Designing a minibinder against NadR

The binder covers a surface of the Bacillales transcription repressor NadR made up of a strand, the loop leading into it, and a nearby stretch of helix and loop.

Target: MDRKELLLALLRRAQGPVKGSELARALGVSRQTLVQDIAFLRKDGYRILSTTRGYLLEEAPPKEHEVIGISHPPERLRRELEILVAHHVEVADVIIEHPVYGTLRAELGIRTPKDVETFMEKWRASHLPLLSEITGGHHYHTLVAEEPEYIEKAIRALEDEGFPVERT

Starting binder, 83 residues: MKEELEKLKEELEAEYEKSRTLESALEVGKKFREEVQKNPNLSIELGLLFEPEGDVYFIIEIYEKSEDGEWEPLLKVILKIKQ

Predicted structure:
Amino acid sequence: MDRKELLLALLRRAQGPVKGSELARALGVSRQTLVQDIAFLRKDGYRILSTTRGYLLEEAPPKEHEVIGISHPPERLRRELEILVAHHVEVADVIIEHPVYGTLRAELGIRTPKDVETFMEKWRASHLPLLSEITGGHHYHTLVAEEPEYIEKAIRALEDEGFPVERT
Amino acid sequence: MKEELEKLKEELEAEYEKSRTLESALEVGKKFREEVQKNPNLSIELGLLFEPEGDVYFIIEIYEKSEDGEWEPLLKVILKIKQ
Repeated sequence: MDRKELLLALLRRAQGPVKGSELARALGVSRQTLVQDIAFLRKDGYRILSTTRGYLLEEAPPKEHEVIGISHPPERLRRELEILVAHHVEVADVIIEHPVYGTLRAELGIRTPKDVETFMEKWRASHLPLLSEITGGHHYHTLVAEEPEYIEKAIRALEDEGFPVERT
Repeated sequence: MKEELEKLKEELEAEYEKSRTLESALEVGKKFREEVQKNPNLSIELGLLFEPEGDVYFIIEIYEKSEDGEWEPLLKVILKIKQ
């Protein structure tokens, strides 16, 4: 069994999220090597969420996906995320198109109000700018939901609160 | 070609370690993109990974097109961002 197969097996057997330090130790690799493996598995189509309590492998039935464009100042970020999760829509990532640096993507995996709270606290503590600030607030999200109507309702709710949404 | 990219990786990582800011990571990504764009058989993806324990990594992934036309991993650069 190669290391990536073992990583998947560890995540499948877990009763919840597993910290990166614990995964690295169990696999006998550096944290940096673990990050490489996680990135590879994500690219290969595995949904590995970076939660506040660790990495979580999600193997669920196929879900609905849609990439949307949106623009807003940083102070509206919490409200955007709250609306989406309240409509049972996961924010899988954030993507920006930068004229100098190109396409940049960050995995988010924000699904619940608790996830929003934790993300906002972690981001504030990092003192890093939001990716969207690099492009003046314009960015994209991959939205994930059990039903396509959840995404439709969430988009309407965003538009009703003055978020201009670009459908792709 | 992999040897040239690995040499570039060593040089840029050494320079990156002097500051370890998001801006310097973006500059590393830009320099790799410039090199990759010279060869149509190469592609590059840039991203951030937020590790659960709070660390943030800037990820550069370079792919090479195989004989079958599929993209295969060629080189990864992982830069821990100073917080």

Every structure here, and every gain, loss or tie, is a computed estimate rather than a measurement. Each step mutates the parent sequence, the best design so far. Residues belong to the binder unless marked as the target's.

1. Problem: Does R33Y+E45H disrupt association? R33, in helix 2, hydrogen-bonds to the backbone of target Y101; E45, in strand 1, has no steady contact. Solution: Yes, predicted association is severely disrupted. No reliable complex emerges, and neither mutation can be singled out.

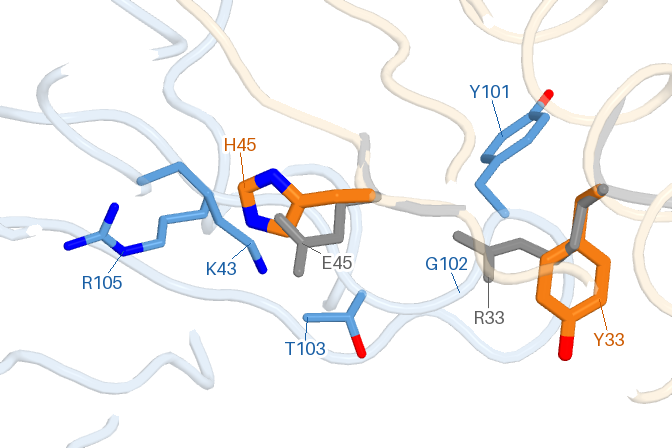
R33Y+E45H overlaid on the earlier pose near target K43, Y101 and R105, with old side chains gray, new ones orange and target residues blue. Each close-up shows one of several predicted models, with close polar atoms joined by dashes; only those that persist from model to model count as bonds in the text.

2. Problem: Should E45D+I78T be avoided? Neither E45 nor I78, in strand 3, steadily touches the target. Solution: Not necessarily; it is predicted to be neutral. D45 forms a salt bridge with target K43, and T78 hydrogen-bonds to target Q32 and Q36. Such polar contacts may only repay the cost of displacing water. The parent sequence stays.

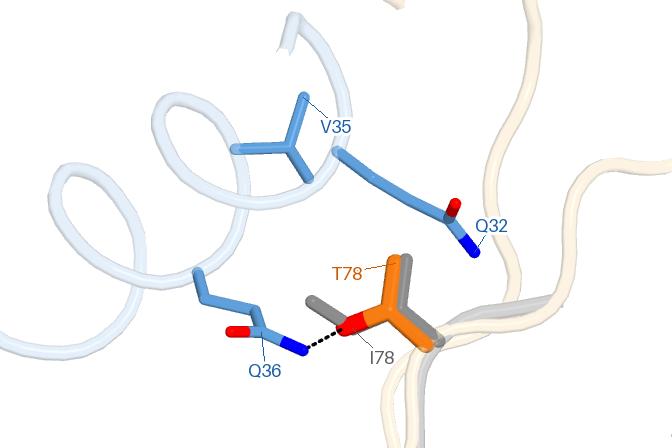
I78T with target Q32, V35 and Q36.

3. Problem: Does L26V+E45L improve or worsen binding? L26, in helix 2, rests against target Y101 and L104; E45 has no lasting partner. Solution: It greatly worsens predicted binding, leaving no dependable placement. Valine may be too short for this hydrophobic patch, though E45L could also be responsible.

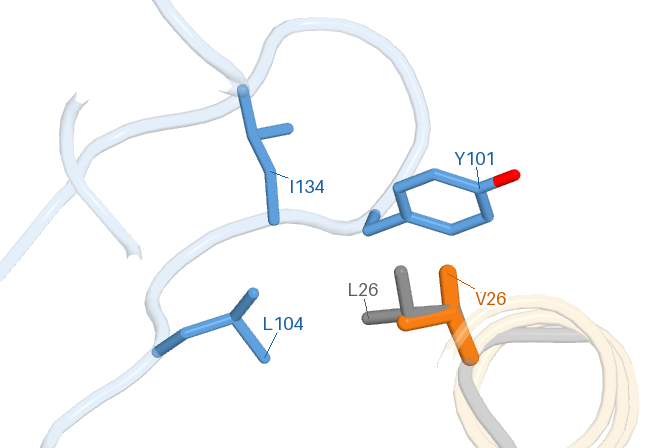
L26V overlaid on the earlier pose, with target Y101, L104 and I134.

4. Problem: Up, down or flat: how does E27R+K30Q affect binding? In helix 2, E27 hydrogen-bonds to target Y101, and K30 lies against target V100 and Y101. Solution: Far down in the prediction, with no trustworthy complex. Reversing one charge and removing its neighbour may unsettle the grip on the target's tyrosine.

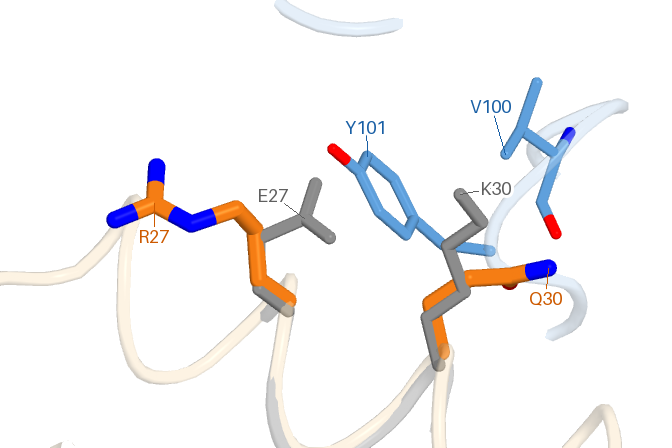
E27R+K30Q with target V100 and Y101.

5. Problem: Where does R33Q+E61A stand relative to the parent sequence? R33 bonds to the backbone of target Y101; E61, in strand 2, has no steady contact. Solution: Far behind in predicted binding, and its position is uncertain. Glutamine may cover the target loop poorly, but E61A's share is unknown.

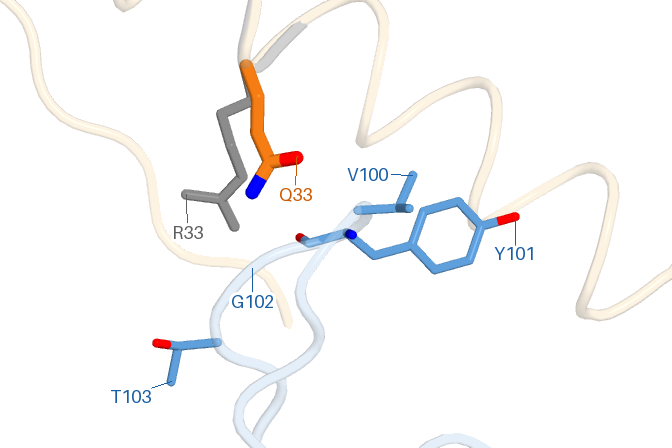
R33Q overlaid on the earlier pose, with target V100 through T103.

6. Problem: Does E23Q+L46Q reduce binding? E23, in helix 2, has no steady contact. L46, in strand 1, touches target L104 and pairs backbone to backbone with target R105. Solution: No, it increases predicted binding. Q23 hydrogen-bonds to target Y101. Q46 keeps leucine's contacts and adds hydrogen bonds to the backbone of target Y101 and T103, suggesting that the amide satisfies exposed polar groups there. Both mutations carry forward.

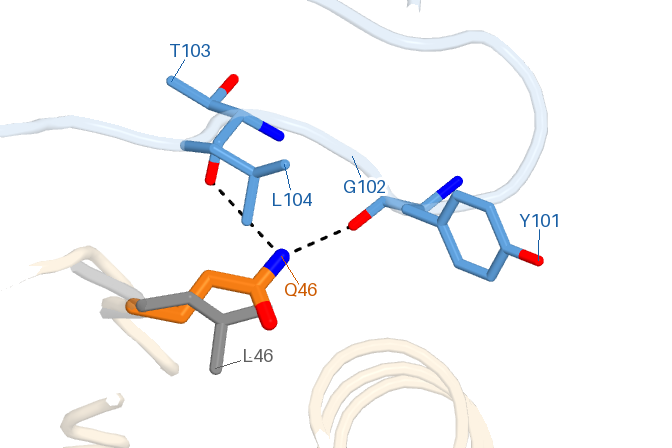
L46Q with target Y101 through L104.

7. Problem: Does L22F+G47N disrupt association? L22, in helix 2, grazes target P129, and G47, in strand 1, grazes target R105. Solution: No, predicted association is promoted. F22 nestles against target L128, P129 and I134, while N47 remains peripheral. The larger ring probably fills this hydrophobic patch better, although it is not tested alone. Both are kept.

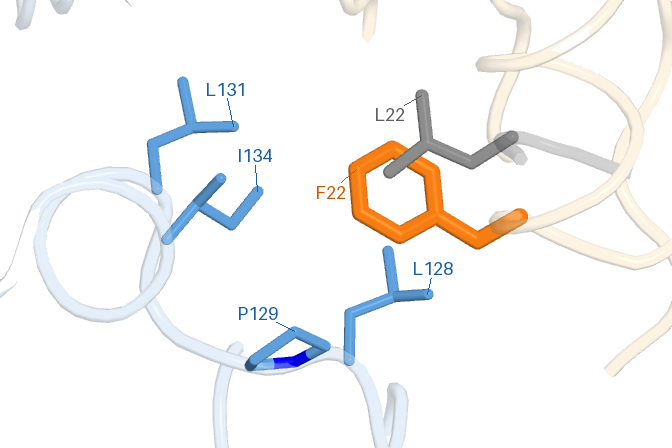
L22F with target L128, P129, L131 and I134.

8. Problem: Should Q46L+P73L be avoided? Q46 bonds to the backbone of target Y101 and T103; P73, in strand 3, brushes target F40. Solution: Yes, predicted binding drops. L46 retains the strand pairing and target L104 contact but loses the side-chain hydrogen bonds, and L73 has no steady contact. This supports the amide's value without isolating it.

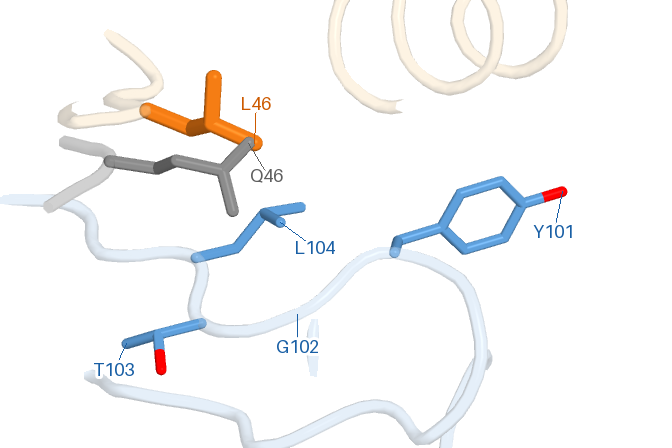
Q46L with target Y101 through L104.

9. Problem: Does K30L+R33L improve or worsen binding? K30 lies against target V100 and Y101; R33 now bonds to the backbone of target P99 and V100 and touches target G102. Solution: Neither; the prediction looks neutral. L30 keeps lysine's partners, and L33 leans on target Y101. Nonpolar contact apparently can replace these charged side chains. The parent sequence stays.

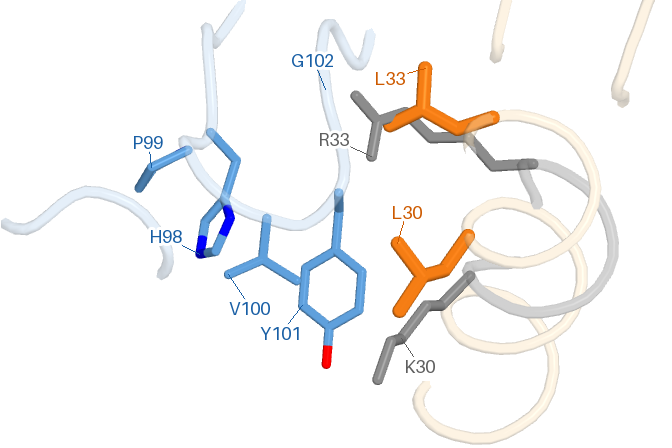
K30L+R33L with target H98 through G102.

10. Problem: Up, down or flat for E45Q+L48W? In the parent sequence, E45 forms a salt bridge with target K43. L48, in strand 1, pairs with the backbone of target R105 and touches target L131. Solution: Sharply down, as computed. The binder shifts, the salt bridge and that pairing disappear, and W48 meets target I95. Tryptophan may be too bulky, though the lost charge could also matter.

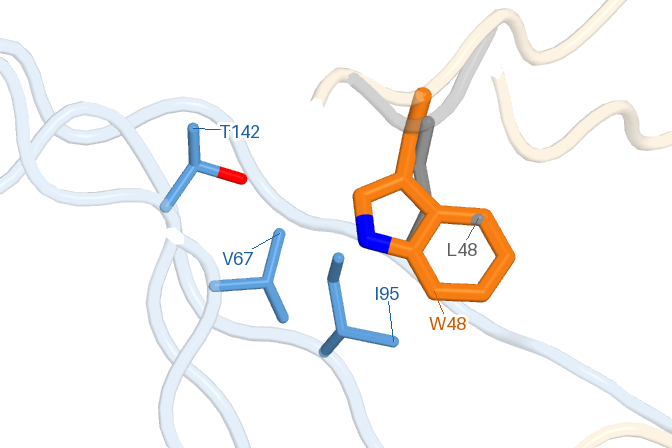
L48W with target V67, I95 and T142, the old binder overlaid on the new pose.

11. Problem: Where does F22R+F58D+Y63M stand against the parent sequence? F22 covers target L128, P129 and I134; in strand 2, F58 touches target L104 and Y63 touches target K43. Solution: Far behind in predicted binding, with no credible complex. Charges replacing two rings on hydrophobic surfaces are a likely cause, and the binder's fold may suffer too.

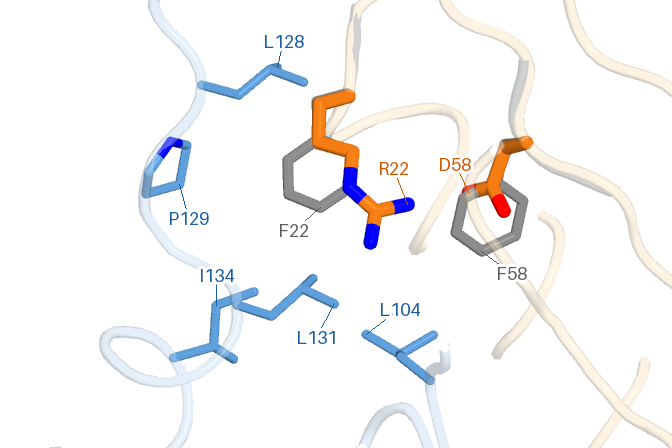
F22R+F58D overlaid on the earlier pose, with target L104, L128, P129 and I134.

12. Problem: Does R33Y+E53A reduce binding? R33 bonds to the backbone of target P99 and V100; E53, in a loop, has no steady contact. Solution: No, it increases predicted binding. The binder repositions and Y33 lies across target V100, Y101 and G102, while A53 has no lasting partner. The broad ring plausibly suits this loop, so step 1's loss may reflect E45H or the earlier background. Both mutations carry forward.

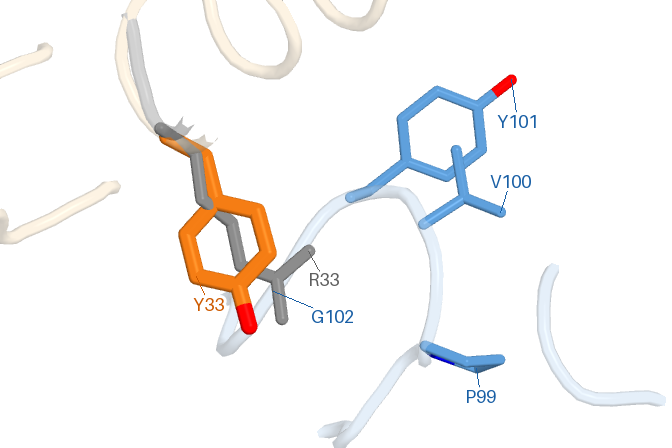
R33Y with target P99 through G102, the old binder overlaid on the new pose.

13. Problem: Does E34Q+Q37L+I78P disrupt association? E34 and Q37, in helix 2, and I78 all lack steady target contacts. Solution: No, predicted association is promoted. The new residues lack them too, but the binder shifts and L48 gains contact with target L128. Direct contacts at the mutated positions do not explain the gain. All three are kept.

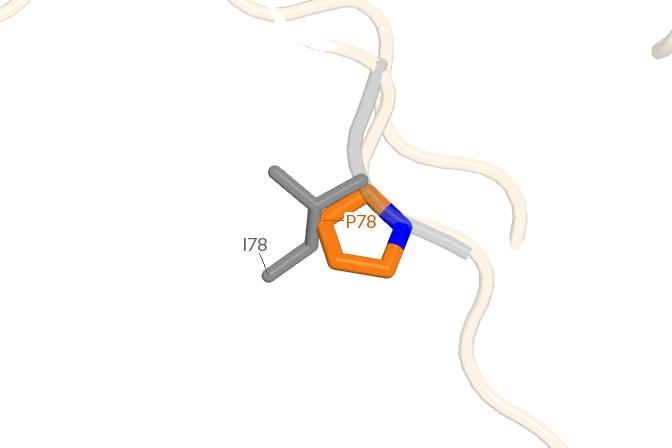
I78P, with no target residue near enough to draw.

14. Problem: Should K30E+Q46Y+I81V be avoided? K30 touches target V100 and Y101, Q46 bonds to the backbone of target Y101 and T103, and I81, in a loop, skims target L128. Solution: Yes, predicted binding falls steeply, and no reliable arrangement remains. Tyrosine may crowd the amide's site, or glutamate may suit the nonpolar contact at 30 poorly.

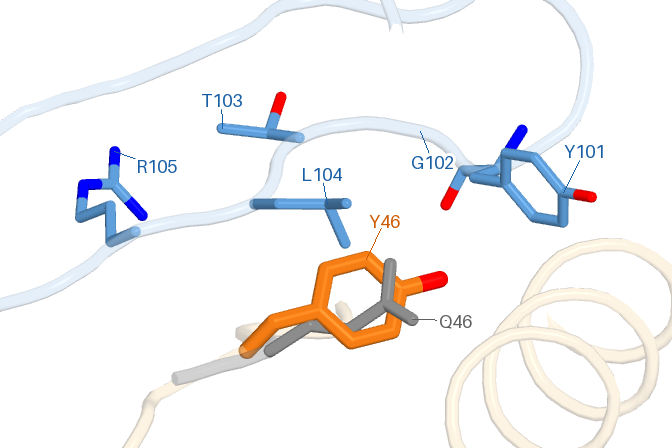
Q46Y overlaid on the earlier pose, with target Y101 through R105.

15. Problem: Does L26E+Q46M improve or worsen binding? L26 sits against target Y101, L104 and I134; Q46 bonds to the target backbone beside L104. Solution: It greatly worsens predicted binding, and the complex is unresolved. Glutamate would put charge on a hydrophobic patch, and methionine cannot reproduce the amide's bonds; either could contribute.

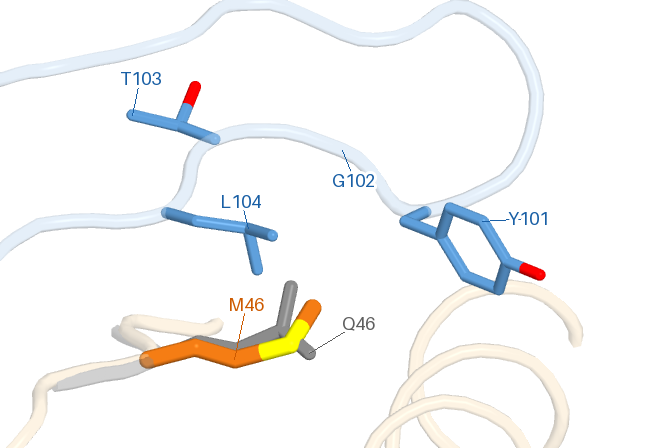
Q46M overlaid on the earlier pose, with target Y101 through L104.

The best design comes from step 13 and carries L22F+E23Q+R33Y+E34Q+Q37L+L46Q+G47N+E53A+I78P. Its predicted binding is far better than the start's, and its interface is modelled with confidence.

Final binder: MKEELEKLKEELEAEYEKSRTFQSALEVGKKFYQEVLKNPNLSIEQNLLFEPAGDVYFIIEIYEKSEDGEWEPLLKVPLKIKQ

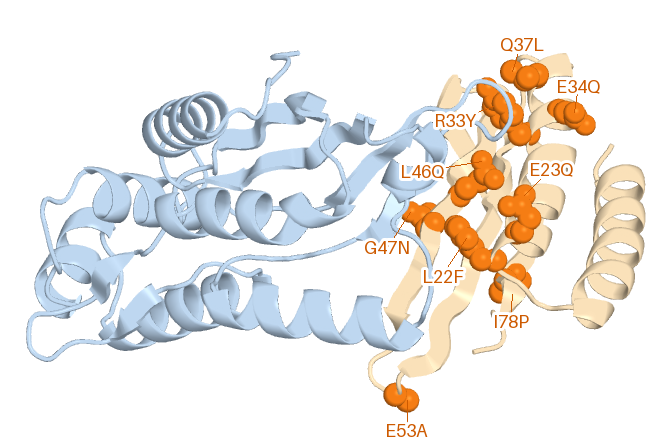
The final complex, with the target pale blue, the binder pale orange and side chains that differ from the start as orange spheres.

The predictions favor a binder that surrounds target Y101, with hydrogen-bonding Q23 and E27, a long aliphatic side chain at 30 and, in the later background, tyrosine at 33. They favor pairing with the backbone of target R105 through positions 46 and 48, with glutamine at 46 reaching the backbone of target Y101 and T103. Hydrophobic residues complete the interface: F22 on target L128, P129 and I134, L26 and F58 on target L104, and L48 and F50 on target W123.

Because mutations come in groups, the cautions are inferences. The predictions disfavor charge at 22, 26 or 58, a shorter side chain at 26, great bulk at 48, replacing Q46, and losing the acid at 45.